# Varying a minibinder against ribosomal protein bS18

Our target is the bacterial small ribosomal subunit protein bS18.

Target sequence: MIRRRGRRKVCPFLADKDLAAQLDYKNPELLLRFITDRGRIVPRRISGVSAKYQRKLAVEIKRARAVALLPYASMGI

Starting binder sequence: SSAATIARLLRVAAGMPAAGIRAMTTDEAEVHLRFDRWILERASPSLTRERRKTKRVIRLLEAELRRRQ

Backbone model:
Amino acid sequence: MIRRRGRRKVCPFLADKDLAAQLDYKNPELLLRFITDRGRIVPRRISGVSAKYQRKLAVEIKRARAVALLPYASMGI
Amino acid sequence: SSAATIARLLRVAAGMPAAGIRAMTTDEAEVHLRFDRWILERASPSLTRERRKTKRVIRLLEAELRRRQ
Repeated sequence: MIRRRGRRKVCPFLADKDLAAQLDYKNPELLLRFITDRGRIVPRRISGVSAKYQRKLAVEIKRARAVALLPYASMGI
Repeated sequence: SSAATIARLLRVAAGMPAAGIRAMTTDEAEVHLRFDRWILERASPSLTRERRKTKRVIRLLEAELRRRQ
């Protein structure tokens, strides 16, 4: 669960270089923290992720799906 | 929902065909093996069919990686 904070959330990947280094499809455990139960990427408003790292997240999730590590978004369930 | 998410992941893992395993790069197979074990550790014991299929996939991944050594 992403903890709610006041205004001015800090991007976790800007705050932690080691976490940012693990942001790739080979670490689906990390990617799952930013995916909803329906398989969509958690919005930046909720996660606090920067625009740069949101794009990186999207790319790596796509790669993980292509190799059958992560499911595609739910189709109406 | 982490239980629902794990169940979905287990079903994805359980559905991996043997041909898919052979088509993976070594890096992909190593990630799959680590992640499928991670899923299995967290999956409900009640999902017996899916767990059994995933254990088979894990054994096939192990065998494939040994063959590539």

Every structure and outcome here reflects a computed prediction of the interface, and none comes from a laboratory measurement.

## 1. Arg34Gln

We begin in binder helix 3 with Arg34Gln, whose predicted affinity is far below that of the starting design, our first incumbent. Arginine hydrogen-bonds to the backbone of target Lys26 and forms a salt bridge with target Glu29. With glutamine, the binder finds no reliable placement, suggesting that charge, reach or both matter here.

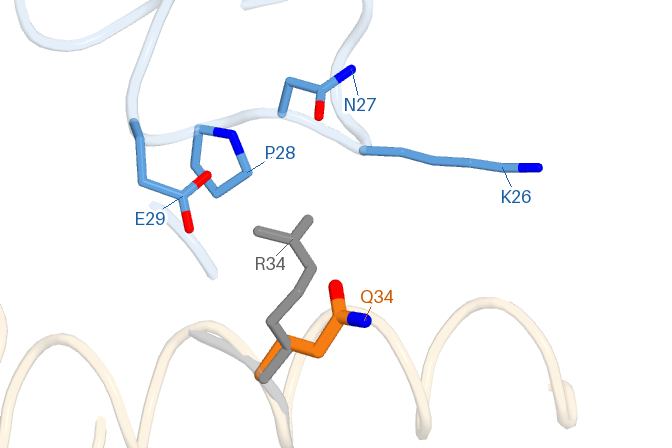
Arg34Gln laid onto the earlier pose near target Lys26 and Glu29, with the old side chain gray, the new one orange and target residues blue. Each close-up shows one of several predicted models, with close polar atoms joined by dashes; a bond that most other predictions lack is treated as absent in the text.

## 2. Val31Leu

Val31Leu, a turn earlier in the helix, is predicted to be a much weaker binder. Valine rests against target Lys26 and Leu69, while the leucine variant has no convincing bound arrangement. Both side chains are hydrophobic, so leucine's size or shape may be the problem.

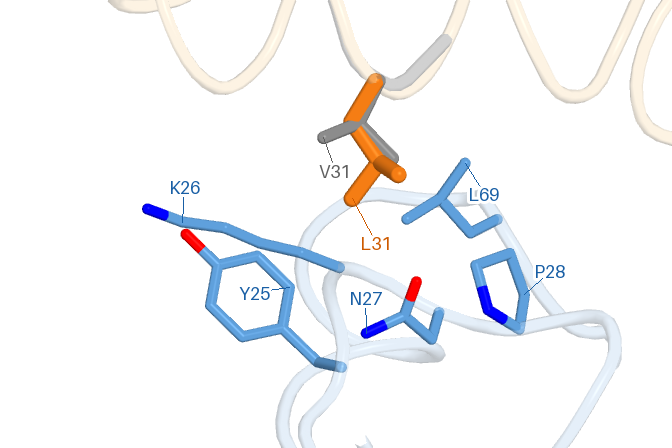
Val31Leu laid onto the earlier pose, beside target Lys26, Pro28 and Leu69.

## 3. Glu28Asp

For Glu28Asp, also in helix 3, predicted binding is much higher. Glutamate lies against target Val67, whereas aspartate hydrogen-bonds to target Tyr25. Notice that the charge is unchanged: the shorter side chain appears to put its carboxylate beside a suitable donor. This variant becomes the incumbent.

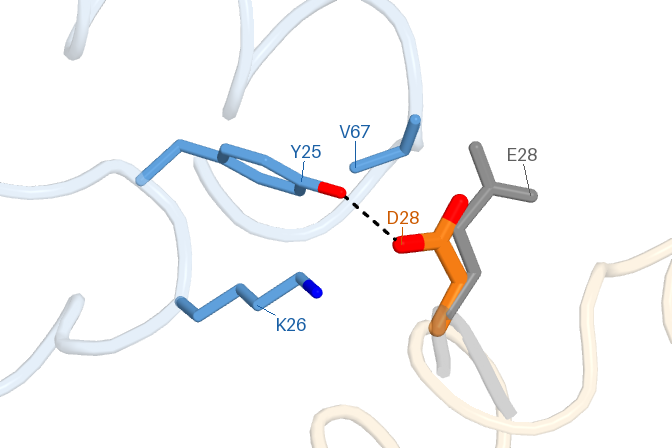
Glu28Asp with target Tyr25, Lys26 and Val67.

## 4. Phe35Leu

The binder with Phe35Leu is predicted to fall far short of the incumbent. From helix 3, phenylalanine nestles among target Pro28, Glu29, Leu32, Leu69 and Leu70. Leucine leaves the docking uncertain, perhaps because it covers too little of this largely nonpolar patch.

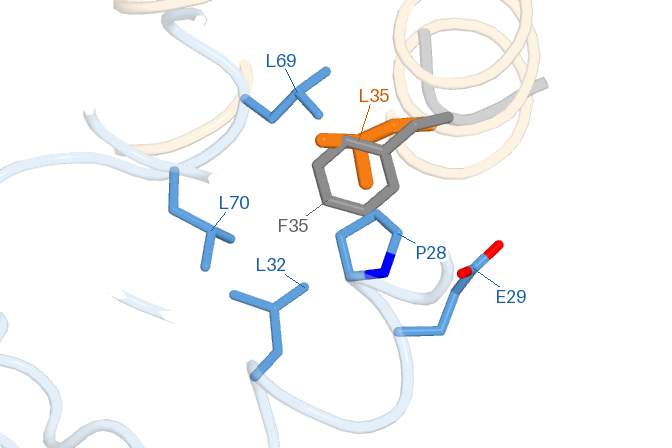
Phe35Leu with target Pro28, Glu29, Leu32, Leu69 and Leu70.

## 5. Arg8Tyr

Over in helix 1, Arg8Tyr has lower predicted affinity than the incumbent. Arginine touches target Pro71 and hydrogen-bonds to the target backbone at Asp37 and Tyr72. Tyrosine keeps only the proline contact, and binder Leu9 loses touch with target Leu70. The rigid ring seems poorly suited to reaching that backbone.

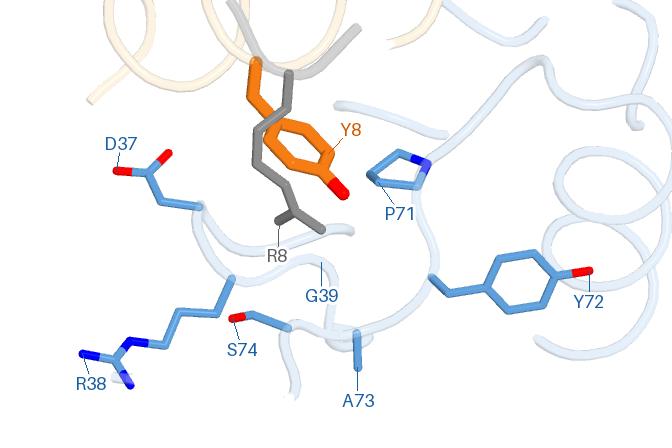
Arg8Tyr with target Asp37, Pro71 and Tyr72.

## 6. Thr5Asn

Thr5Asn, also in helix 1, makes a much weaker predicted binder. In the incumbent, threonine only grazes target Leu32, Thr36 and Asp37. Asparagine settles against that leucine, and binder His32 trades packing against target Ala68 for a hydrogen bond to its backbone. Meanwhile, binder Val31 leaves target Leu69, and binder Arg34 loses its salt bridge. These distant losses may explain the cost.

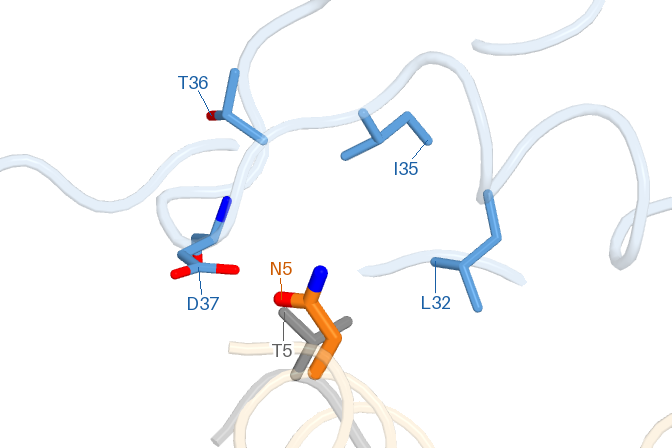
Thr5Asn with target Leu32, Thr36 and Asp37.

## 7. Trp38Met

For Trp38Met, in helix 3, computed binding is far lower. Tryptophan covers target Glu29 and Leu32, but methionine makes no lasting contact, and the binder shifts. Its Thr5 now meets target Leu32 and its Val12 meets target Leu69 and Leu70, while its Arg8 loses both its packing and its backbone bonds. The broad ring may help hold the whole binder in register.

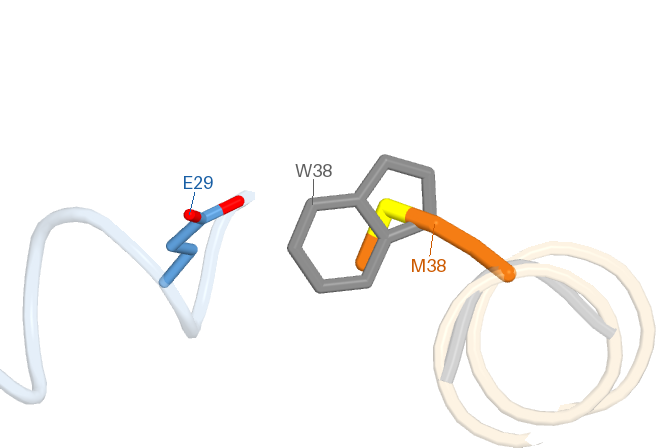
Trp38Met near target Glu29, with the old binder laid onto the new pose.

## 8. His32Asn

With His32Asn, the binder is predicted to trail the incumbent by a wide margin. This helix 3 histidine hydrogen-bonds to the backbone of target Val67 and leans on target Ala68 and Leu69. Asparagine can also donate hydrogen bonds, yet no dependable complex emerges, so the ring's reach and surface probably count.

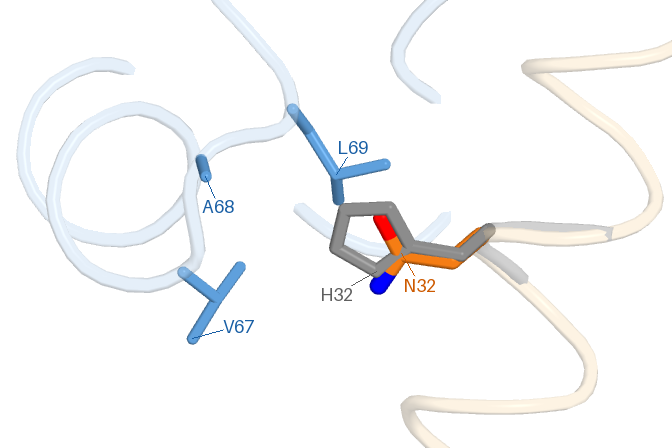
His32Asn laid onto the earlier pose, beside target Val67, Ala68 and Leu69.

## 9. Arg8Lys

Arg8Lys has higher predicted affinity than the incumbent. Lysine keeps the contact with target Pro71 and the backbone bond to target Asp37, but gives up the bond to target Tyr72. The contacts do not explain the gain. We carry Lys8 forward alongside Asp28.

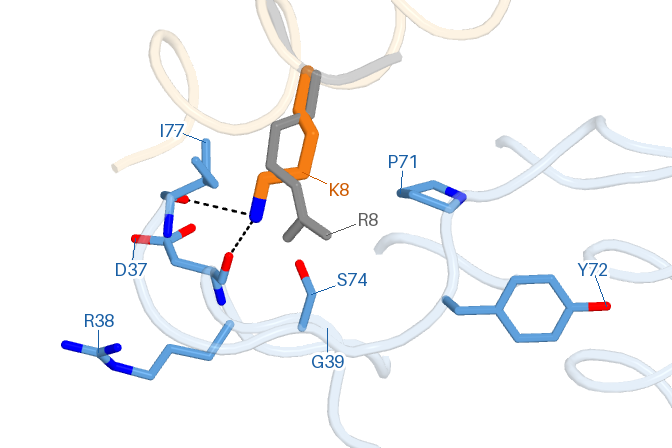
Arg8Lys with target Asp37, Pro71 and Tyr72.

## 10. Phe35Asp

As a variant of this incumbent, Phe35Asp is expected to bind far more weakly. The ring that lies among the target's leucines gives way to a short carboxylate, and the binder has no clear placement. Burying a charge there is likely costly.

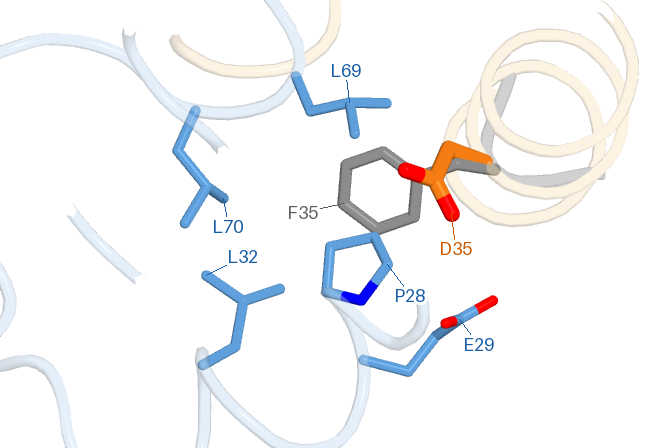
Phe35Asp laid onto the earlier pose, beside target Leu32, Leu69 and Leu70.

## 11. Phe35Arg

For Phe35Arg, predicted binding is much lower. Arginine brings length and a positive charge to phenylalanine's patch, but the docking is again unresolved. This part of the target appears to welcome neither sign of charge.

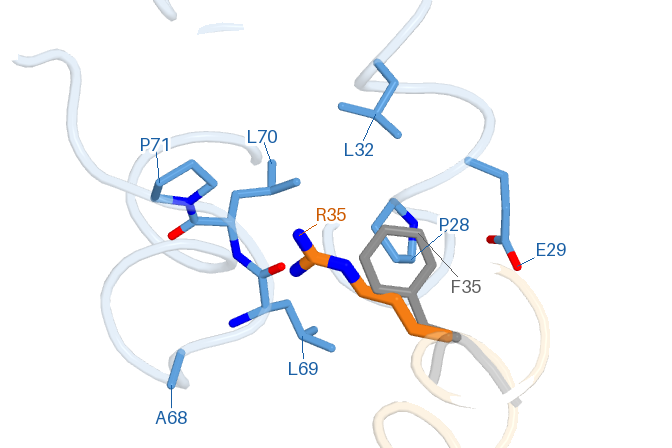
Phe35Arg laid onto the earlier pose, beside target Glu29, Leu32 and Leu70.

## 12. Phe35Leu

Phe35Leu, now in a binder carrying Lys8, is predicted to underperform the incumbent severely. Without the ring spanning target Pro28 and the nearby leucines, there is still no trustworthy bound position. The mutation in helix 1 apparently cannot compensate.

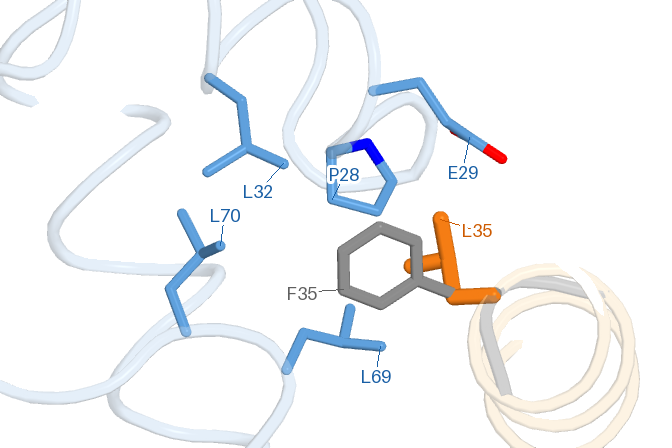
Phe35Leu laid onto the earlier pose, beside target Pro28, Leu32 and Leu69.

## 13. Trp38Phe

Trp38Phe has far lower modelled affinity than the incumbent. Phenylalanine still lies against target Glu29 but no longer reaches target Leu32. Being aromatic seems insufficient here, where tryptophan's fused rings can span both neighbours.

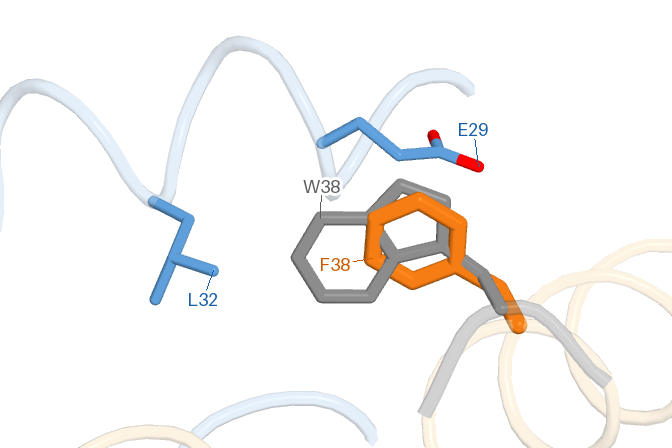
Trp38Phe with target Glu29 and Leu32.

## 14. Trp38His

Trp38His is predicted to be a much weaker binder. Histidine holds neither target Glu29 nor target Leu32, finds no consistent partner elsewhere, and the binder docks differently. As with methionine and phenylalanine, we can infer a need for tryptophan's large surface.

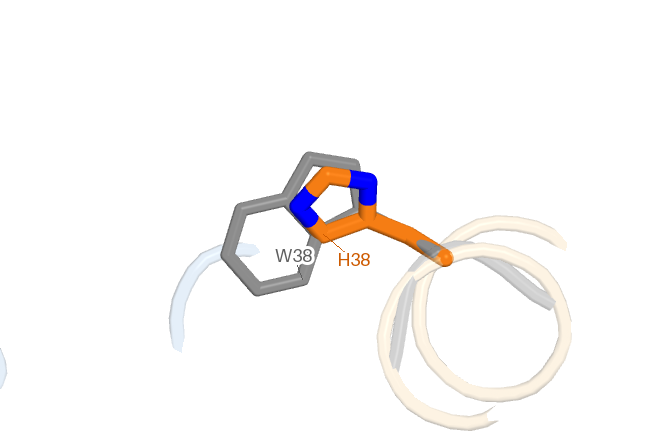
Trp38His with the old binder laid onto the new pose and no target residue close enough to draw.

## 15. Val12His

For Val12His, in helix 1, predicted binding is higher. Valine touches only target Pro71. Histidine keeps that contact, reaches target Leu70 and hydrogen-bonds to the backbone of target Ala68, although binder Leu9 loses its own contact with target Leu70. A ring that both packs and bonds seems to suit this loop. His12 joins Lys8 and Asp28 in the incumbent.

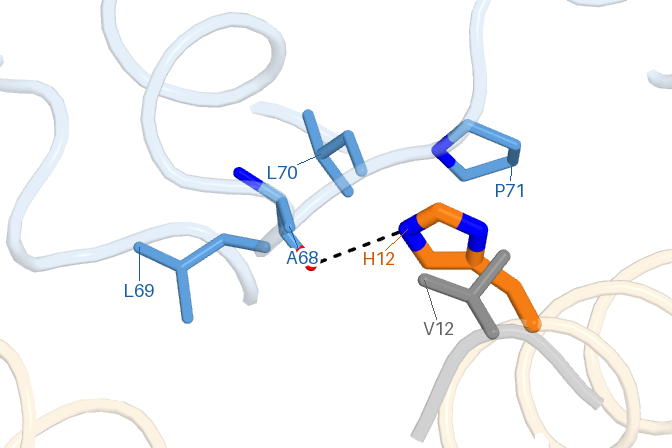
Val12His with target Ala68, Leu70 and Pro71.

## 16. Phe35Leu

With His12 in place, the binder with Phe35Leu is predicted to underperform the incumbent. Leucine keeps target Pro28 and Leu69 but loses target Glu29, Leu32 and Leu70. The penalty is milder than before, possibly because His12 helps hold the binder in position.

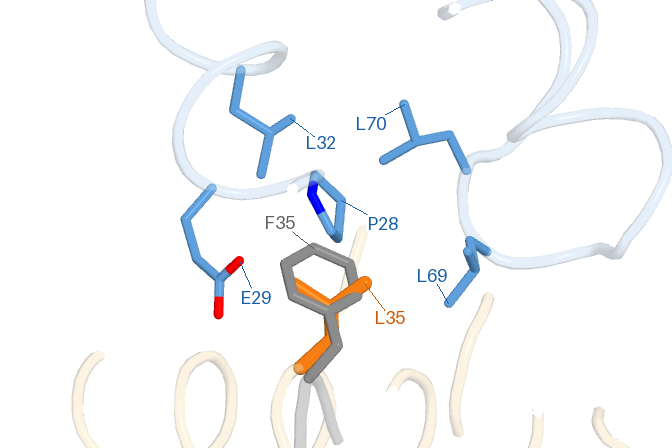
Phe35Leu among target Pro28, Glu29, Leu32, Leu69 and Leu70.

## 17. Val31Thr

Val31Thr has about the same predicted affinity as the incumbent. Threonine shares valine's compact, branched shape and likewise rests against target Lys26 and Leu69. Taken with the leucine variant, this suggests that shape matters more than hydrophobicity here. The incumbent keeps valine.

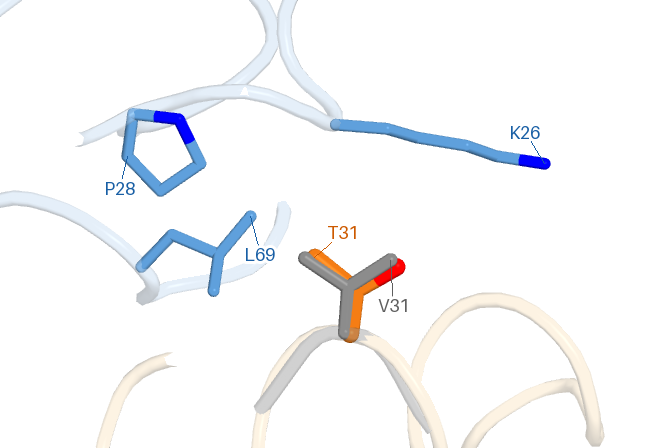
Val31Thr with target Lys26, Pro28 and Leu69.

## 18. Phe35Trp

Phe35Trp is computed to be a far weaker binder. On the target, tryptophan keeps Pro28, Leu69 and Leu70, exchanges Glu29 and Leu32 for Leu31, and hydrogen-bonds to the Tyr25 backbone. Binder Val31 gains target Tyr25, and binder Trp38 gains target Pro28.

However, binder Asp27 loses its salt bridge to target Lys26, binder Asp28 its bond to target Tyr25, and binder Leu9 its contact with target Pro71. Accommodating the larger ring seems to disturb the surrounding interface.

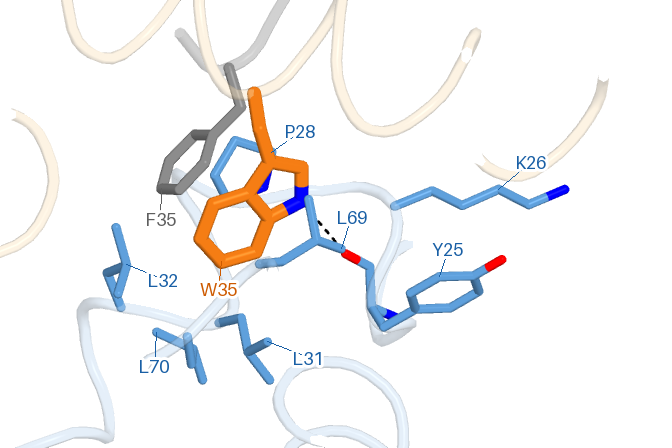
Phe35Trp with target Tyr25, Pro28, Leu31, Leu69 and Leu70.

## What this target wants from a binder

The best design carries Arg8Lys, Val12His and Glu28Asp, and is predicted to bind far better than the start, with a confidently modelled interface.

Final binder sequence: SSAATIAKLLRHAAGMPAAGIRAMTTDDAEVHLRFDRWILERASPSLTRERRKTKRVIRLLEAELRRRQ

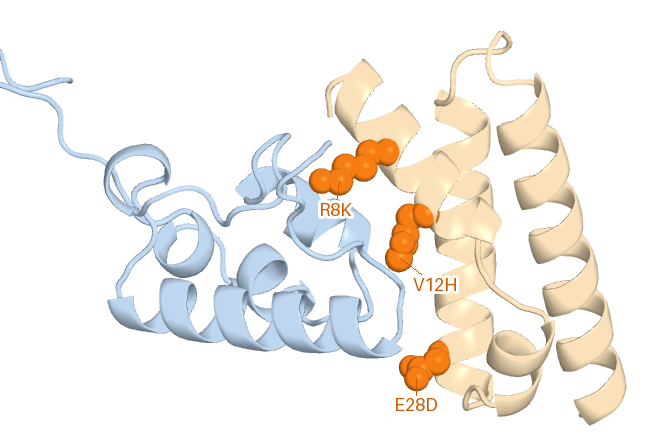
The whole final complex, with the target pale blue, the binder pale orange and the side chains that differ from the start as orange spheres.

In binder helix 3, the predictions favor closely fitted aromatics: Phe35 on the target's leucine-rich patch and Trp38 across target Glu29 and Leu32. Around them, they favor His32 for bonding to the target backbone, Arg34 for pairing with target Glu29, and a compact valine or threonine at position 31. A short acid at binder position 28 reaches target Tyr25, while binder Asp27, never varied here, pairs with target Lys26.

In binder helix 1, they favor Lys8 and His12 against the target loop around Pro71, where binder Leu9 also packs. They prefer threonine to asparagine at position 5, which in the final model joins binder Ser2 in hydrogen-bonding to target Asp37.

The predictions argue against shrinking the binder's Trp38, resizing or charging its Phe35, putting leucine at 31 or tyrosine at 8, and replacing its His32 or Arg34 with a neutral amide. They favor new contacts that leave the arrangement around helix 3 intact.